# Fitting a helical minibinder to the pyocin S6 immunity protein

The surface this binder covers is a stretch of β-strands bordered by loops, with aromatic and aliphatic side chains set among acidic ones. It belongs to a pyocin S6 family toxin immunity protein from Pseudomonas, and the sequence here may be just one domain of it. The binder has 93 residues and meets the target with its third and fourth helices.

Target sequence: MKREFLYISGFLRDDGGDDSLKYELEVPSEFQSAVLAVMGWESLDGSQGYGWELTPDQVAQISAALGQRLPTALSLFIETLVSD

Starting binder: QSPKEYIDSILSALEKIKKKFGDDKEIVELADILIDKAKELKSIETSLLIPILFVKDKINDLANNVDDPARVIFLLKNIILTLDAAIEEAKSQ

Predicted structure:
Amino acid sequence: MKREFLYISGFLRDDGGDDSLKYELEVPSEFQSAVLAVMGWESLDGSQGYGWELTPDQVAQISAALGQRLPTALSLFIETLVSD
Amino acid sequence: QSPKEYIDSILSALEKIKKKFGDDKEIVELADILIDKAKELKSIETSLLIPILFVKDKINDLANNVDDPARVIFLLKNIILTLDAAIEEAKSQ
Repeated sequence: MKREFLYISGFLRDDGGDDSLKYELEVPSEFQSAVLAVMGWESLDGSQGYGWELTPDQVAQISAALGQRLPTALSLFIETLVSD
Repeated sequence: QSPKEYIDSILSALEKIKKKFGDDKEIVELADILIDKAKELKSIETSLLIPILFVKDKINDLANNVDDPARVIFLLKNIILTLDAAIEEAKSQ
């Protein structure tokens, strides 16, 4: 059974080779439409299989939509993941 | 800082994953698929820097920090989708 969802991940900005994951969030389904709207996507297919770096404005808008503060010191990426 | 250097890091991390999870046939098969796709992408002249860097970060984190085989399988399957998209984009340039 496949499930698709928006996923946000955070990594340090390009600073000395530490490429470990610092932040992750599965976007809850009740907030999916609001987050898609911030990205300008009509559906989960809008990600096109890529991870997309969030701009500072997108980070602020998504934080507001979720009611939680996303980290602003990381490079944040959003993608659509598929889970069996 | 070139796409090819990031792809070489991806290849190195995939070999680490194969060694770490060598007894898991599904993980080895998925890693081998990704190795083939990374080599294909490396053969294409491309300026896709950010998407490849993102894959490099994810695969290195996976190789170094993820111990649950089910989580590894999940992540590798999704990275296959990302590399497929990157290959198609690189070919369209």

All structures and effects described here come from computation, and none was measured in an experiment. Each round makes one replacement in the binder, starting from the best design so far, and is judged against that design.

## Helix 4 along the strands and the Tyr50 loop

Round 1 makes the replacement T82Q, which is expected to hurt badly. The binder's Thr82 hydrogen-bonds to the backbone of the target's Gly49 and rests against Tyr50 in the same loop. With glutamine, no reliable model of the complex emerges. Glutamine can form hydrogen bonds too, but it is probably too long to reproduce this one.

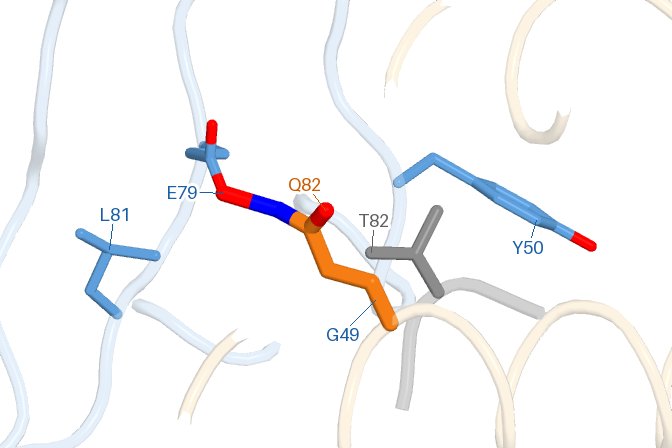
T82Q, with the old side chain in gray, the new one in orange, and target residues Gly49, Tyr50, Glu79 and Leu81 in blue. Each close-up shows one of several predicted models, with close polar atoms joined by dashes; the text follows the consensus of the predictions, so the two can differ.

In round 2, F74P brings a large predicted loss. The binder's Phe74 lies against the target's strand residues Leu81 and Ser83, and the proline variant cannot be placed with confidence. Proline removes the aromatic ring and also tends to disrupt a helix, so either effect could be responsible.

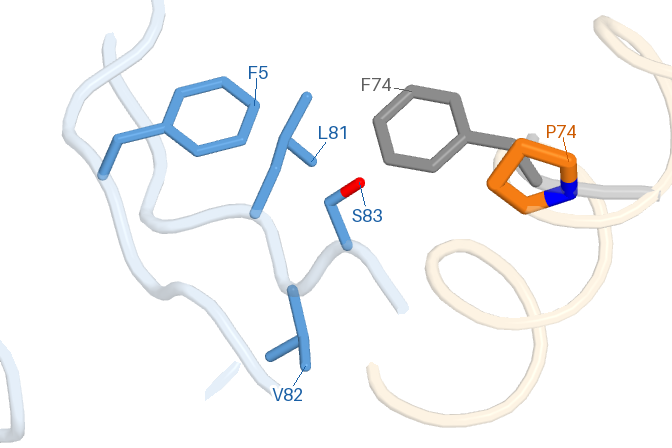
F74P laid onto the earlier design's pose, near target residues Phe5, Leu81 and Ser83.

Round 3 tries A85W, and the predicted loss is again large. Ala85 sits close against the target's Tyr50 and hydrogen-bonds to it through the binder's backbone. The variant's binding mode is uncertain, plausibly because tryptophan is too bulky for such a close approach.

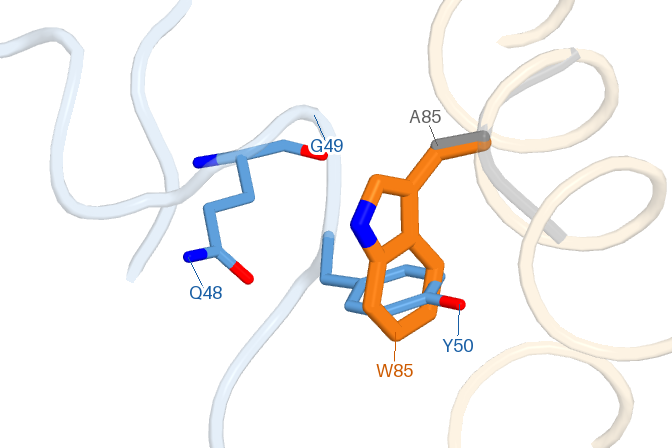
A85W overlaid on the earlier pose, with target residues Gln48, Gly49 and Tyr50.

L75F, in round 4, is expected to help a great deal. Leu75 has no consistent contact with the target, whereas phenylalanine reaches the target's Tyr7 on a strand. Elsewhere, the binder's Asn65 picks up a contact with Ser20 and its Glu89 a hydrogen bond to Tyr50, while its Asp57 loses touch with Phe11. The likely source of the gain is a ring covering aromatic surface that leucine leaves unused. L75F is carried forward.

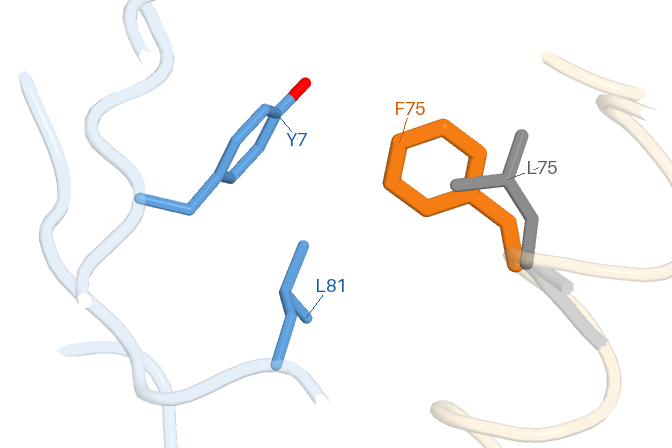
L75F beside the target's Tyr7 and Leu81.

Round 5 introduces N78F, a large predicted loss. The binder's Asn78 lies against the target's Leu81 and hydrogen-bonds to the backbone of Val82. With phenylalanine, the complex has no dependable arrangement. The ring cannot supply that hydrogen bond, and it may also crowd the strand.

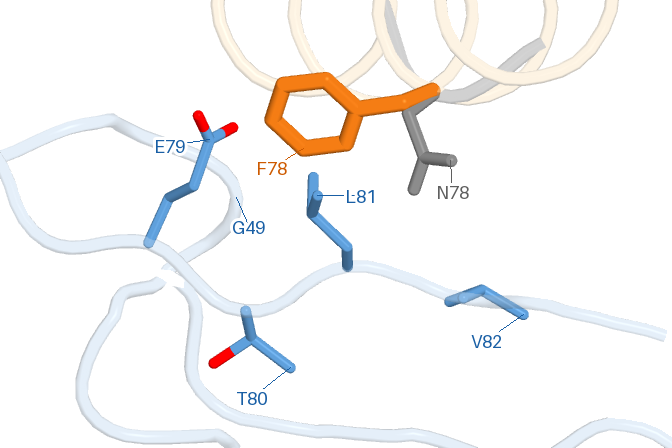
N78F laid onto the earlier pose, with the target's Gly49 and the stretch from Glu79 to Val82.

T82L in round 6 is expected to hurt severely. Leucine keeps threonine's contact with the target's Tyr50 but gives up both the packing and the hydrogen bond at Gly49. The binder's Ala85 loses its backbone hydrogen bond to Tyr50 and comes to touch Gly49. Farther off, its Phe54 and Asp57 meet the target's Phe11, and its Asn65 leaves Ser20. The new packing apparently cannot make up for the hydrogen bonds lost at the loop.

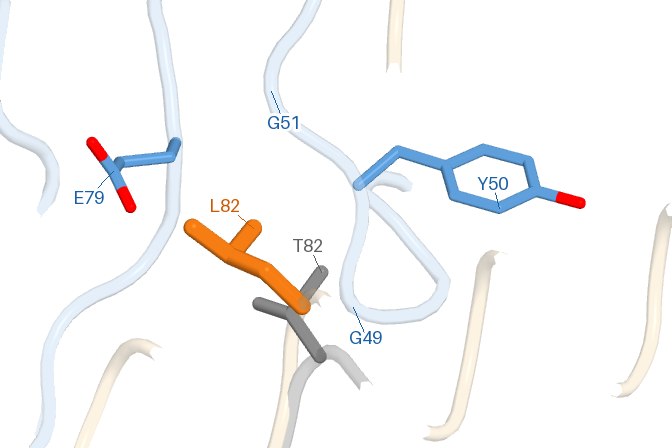
T82L among target residues Gly49, Tyr50, Gly51 and Glu79.

## The loops around Asp19 and Gly49

Round 7, N60H, leaves predicted binding about the same. On helix 3, Asn60 only grazes the target's Asp19, and histidine does likewise. So light a contact probably gives little reason to prefer either side chain, and Asn60 stays.

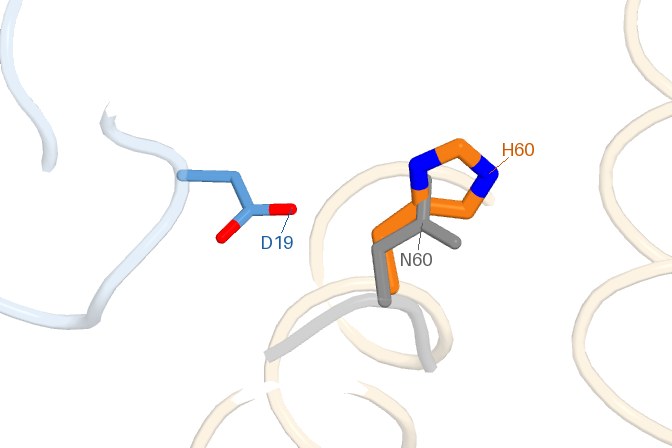
N60H next to the target's Asp19.

With T82V in round 8 comes a large predicted loss. Valine is nearly the same shape as threonine, with a methyl group in place of the hydroxyl that bonds to the target's Gly49 backbone, yet the variant has no convincing placement on the target. Taken with glutamine and leucine, this suggests that the site needs a hydrogen-bonding group on a short side chain.

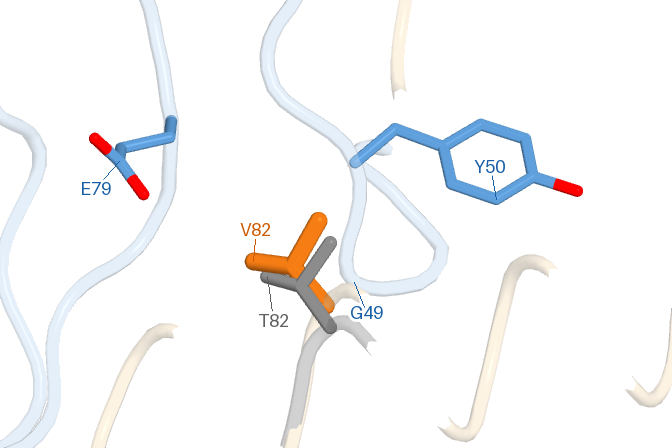
T82V with target residues Gly49, Tyr50 and Glu79.

Round 9 tests N65Y, which is predicted to be neutral. Asn65 on helix 3 leans on the target's Ser20, and tyrosine keeps that contact without finding another partner for its ring. The best design so far retains asparagine.

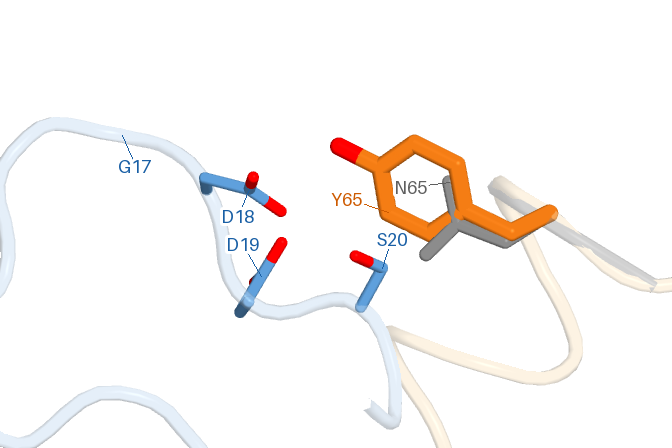
N65Y beside the target loop from Gly17 to Ser20.

## Helix 4 opposite Glu24

In round 10, R71K is expected to hurt considerably. The binder's Arg71 forms a salt bridge with Glu24 on a target strand, and so does lysine, so the contacts alone do not explain the result. Arginine's longer reach and flat guanidinium group may pair better with the carboxylate.

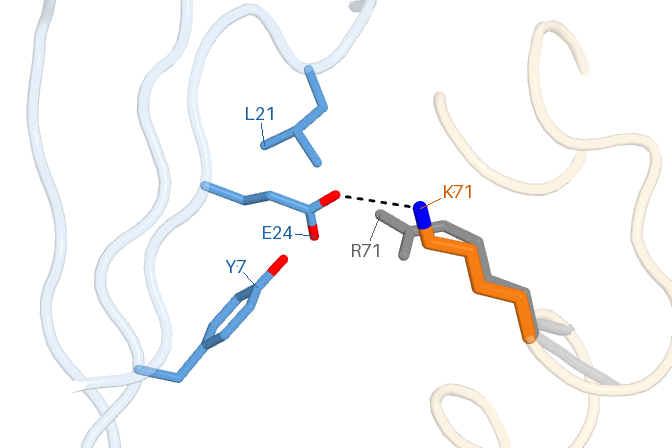
R71K with the target's Tyr7, Leu21 and Glu24.

Round 11, R71H, also gives a large predicted loss. The salt bridge to the target's Glu24 disappears, and histidine holds no lasting contact in its place. It is shorter than arginine and mostly uncharged at neutral pH, which probably makes it a poor partner for this glutamate.

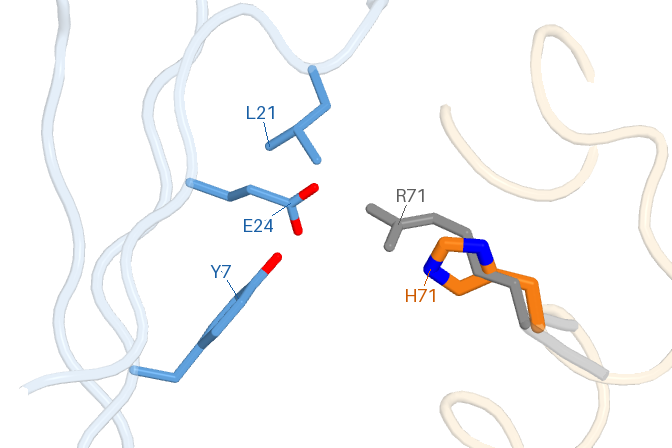
R71H near target residues Tyr7, Leu21 and Glu24.

For R71E in round 12, the predicted loss is just as clearly a large one. An acid now stands where arginine paired with the target's Glu24, and the modelled complex becomes unreliable. Charge repulsion is a reasonable explanation, although lysine suggests that even a positive charge is not enough here. Arg71 stays.

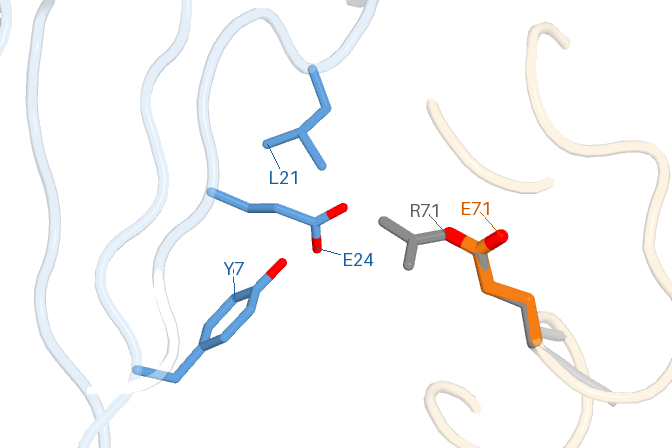
R71E overlaid on the earlier pose, with the target's Tyr7, Leu21 and Glu24.

## Helix 3 over the strands

Round 13 makes F54Y, with no appreciable change in predicted binding. The binder's Phe54 nestles against the target's Gly51, Phe77 and Glu79. Tyrosine keeps those contacts, adds hydrogen bonds to Ser9 and Glu79, and touches Phe11, as the binder's Asp57 and Lys58 now do too. The new bonds may only repay the cost of taking polar groups out of water. Phenylalanine is retained.

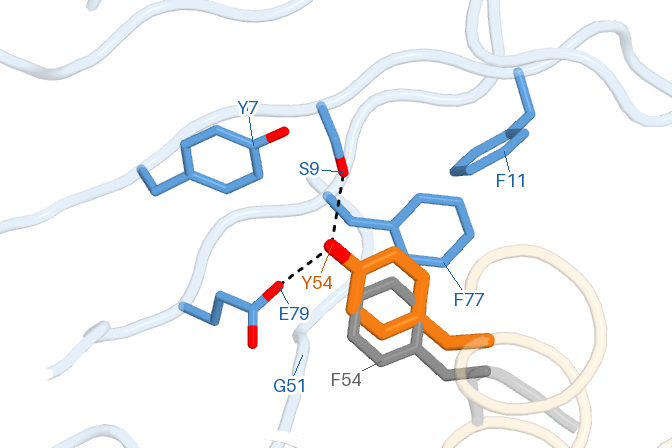
F54Y among the target's Tyr7, Ser9, Phe11, Gly51, Phe77 and Glu79.

## Toward the ends of helix 4

A70D, in round 14, is expected neither to help nor to hurt. Neither alanine nor aspartate makes a sustained contact with the target, which probably explains why an acid is tolerated right beside the binder's Arg71. The replacement is not kept.

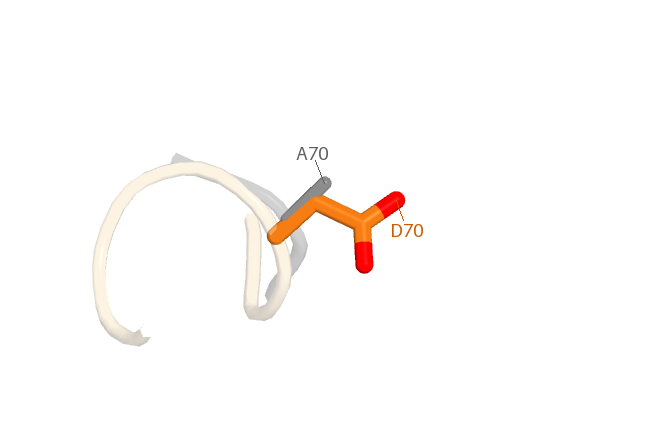
A70D, with no target residue close enough to be drawn.

Round 15 brings A86L and a predicted gain. Ala86 just brushes the target's Tyr50, while leucine packs against it. The surroundings adjust: the binder's Ala85 gives up its packing and backbone hydrogen bond with Tyr50, and its Thr82 stops packing against Gly49 but keeps the hydrogen bond. On helix 3, Phe54, Asp57 and Lys58 all gain contact with the target's Phe11. A longer hydrophobic side chain plausibly covers the tyrosine ring better, though these wider shifts may contribute. A86L joins L75F in the best design so far.

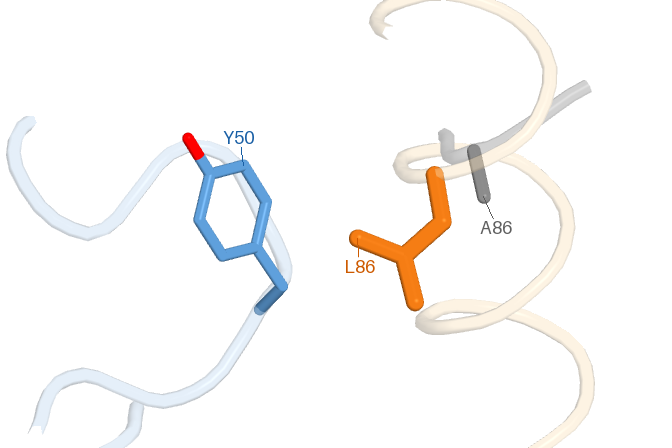
A86L beside the target's Tyr50.

In round 16, E89T makes essentially no predicted difference. In the best design so far, Glu89 only skims the target's Gln48 and Tyr50, and threonine keeps just a faint contact with Tyr50. The position appears peripheral, and glutamate remains.

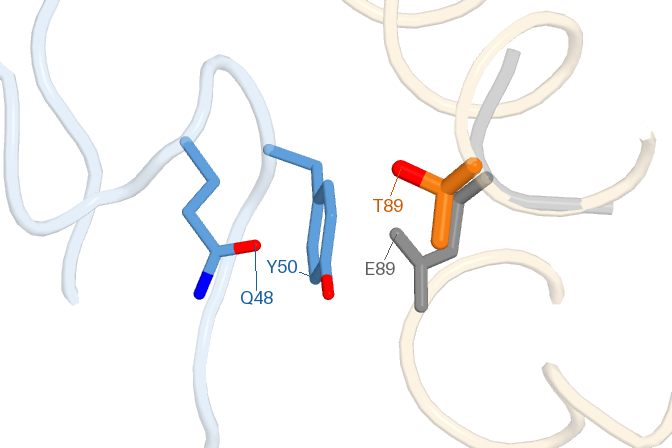
E89T with target residues Gln48 and Tyr50.

## The interface as a whole

The best design overall is L75F + A86L, a large predicted gain over the start, and its interface is modelled with confidence.

Final binder: QSPKEYIDSILSALEKIKKKFGDDKEIVELADILIDKAKELKSIETSLLIPILFVKDKINDLANNVDDPARVIFFLKNIILTLDALIEEAKSQ

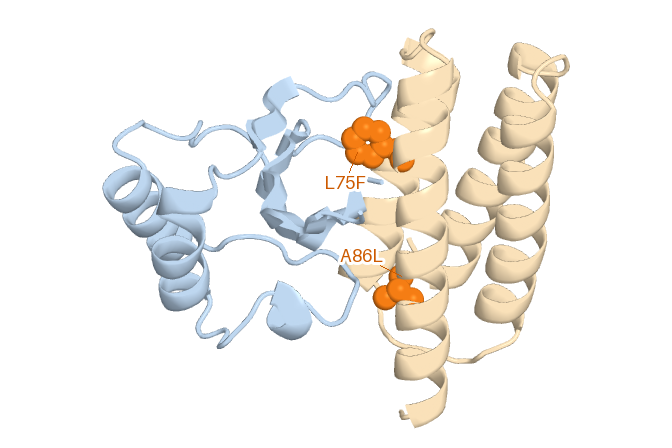
The whole final complex, with the target in pale blue, the binder in pale orange, and the side chains from L75F + A86L as orange spheres.

The predictions favor a binder that covers this target's exposed rings with hydrophobic side chains. On helix 4, that means phenylalanine at 75 against the target's Tyr7, leucine at 86 against Tyr50, and Phe74 over Phe5, Leu81 and Ser83. On helix 3, either phenylalanine or tyrosine at 54 suits the patch around the target's Phe11 and Phe77.

They also favor keeping closely fitted polar contacts: the binder's Thr82 and Asn78 bonded to the target's backbone at Gly49 and Val82, respectively, and its Arg71 paired with Glu24. The binder's Lys56, Lys58 and Lys77 form further modelled salt bridges with Asp15, Glu79 and Asp84, though no round tests them. Binder positions 60, 65, 70 and 89 each tolerate the replacement tried, without a predicted gain.

The changes to avoid in the binder, according to the predictions, are proline at 74, bulky rings at 78 or 85, a longer or purely hydrophobic side chain at 82, and lysine, histidine or glutamate at 71. Added hydrophobic bulk is expected to help where a side chain falls short of an aromatic patch on the target, and to hurt where it displaces a hydrogen bond to the target's backbone.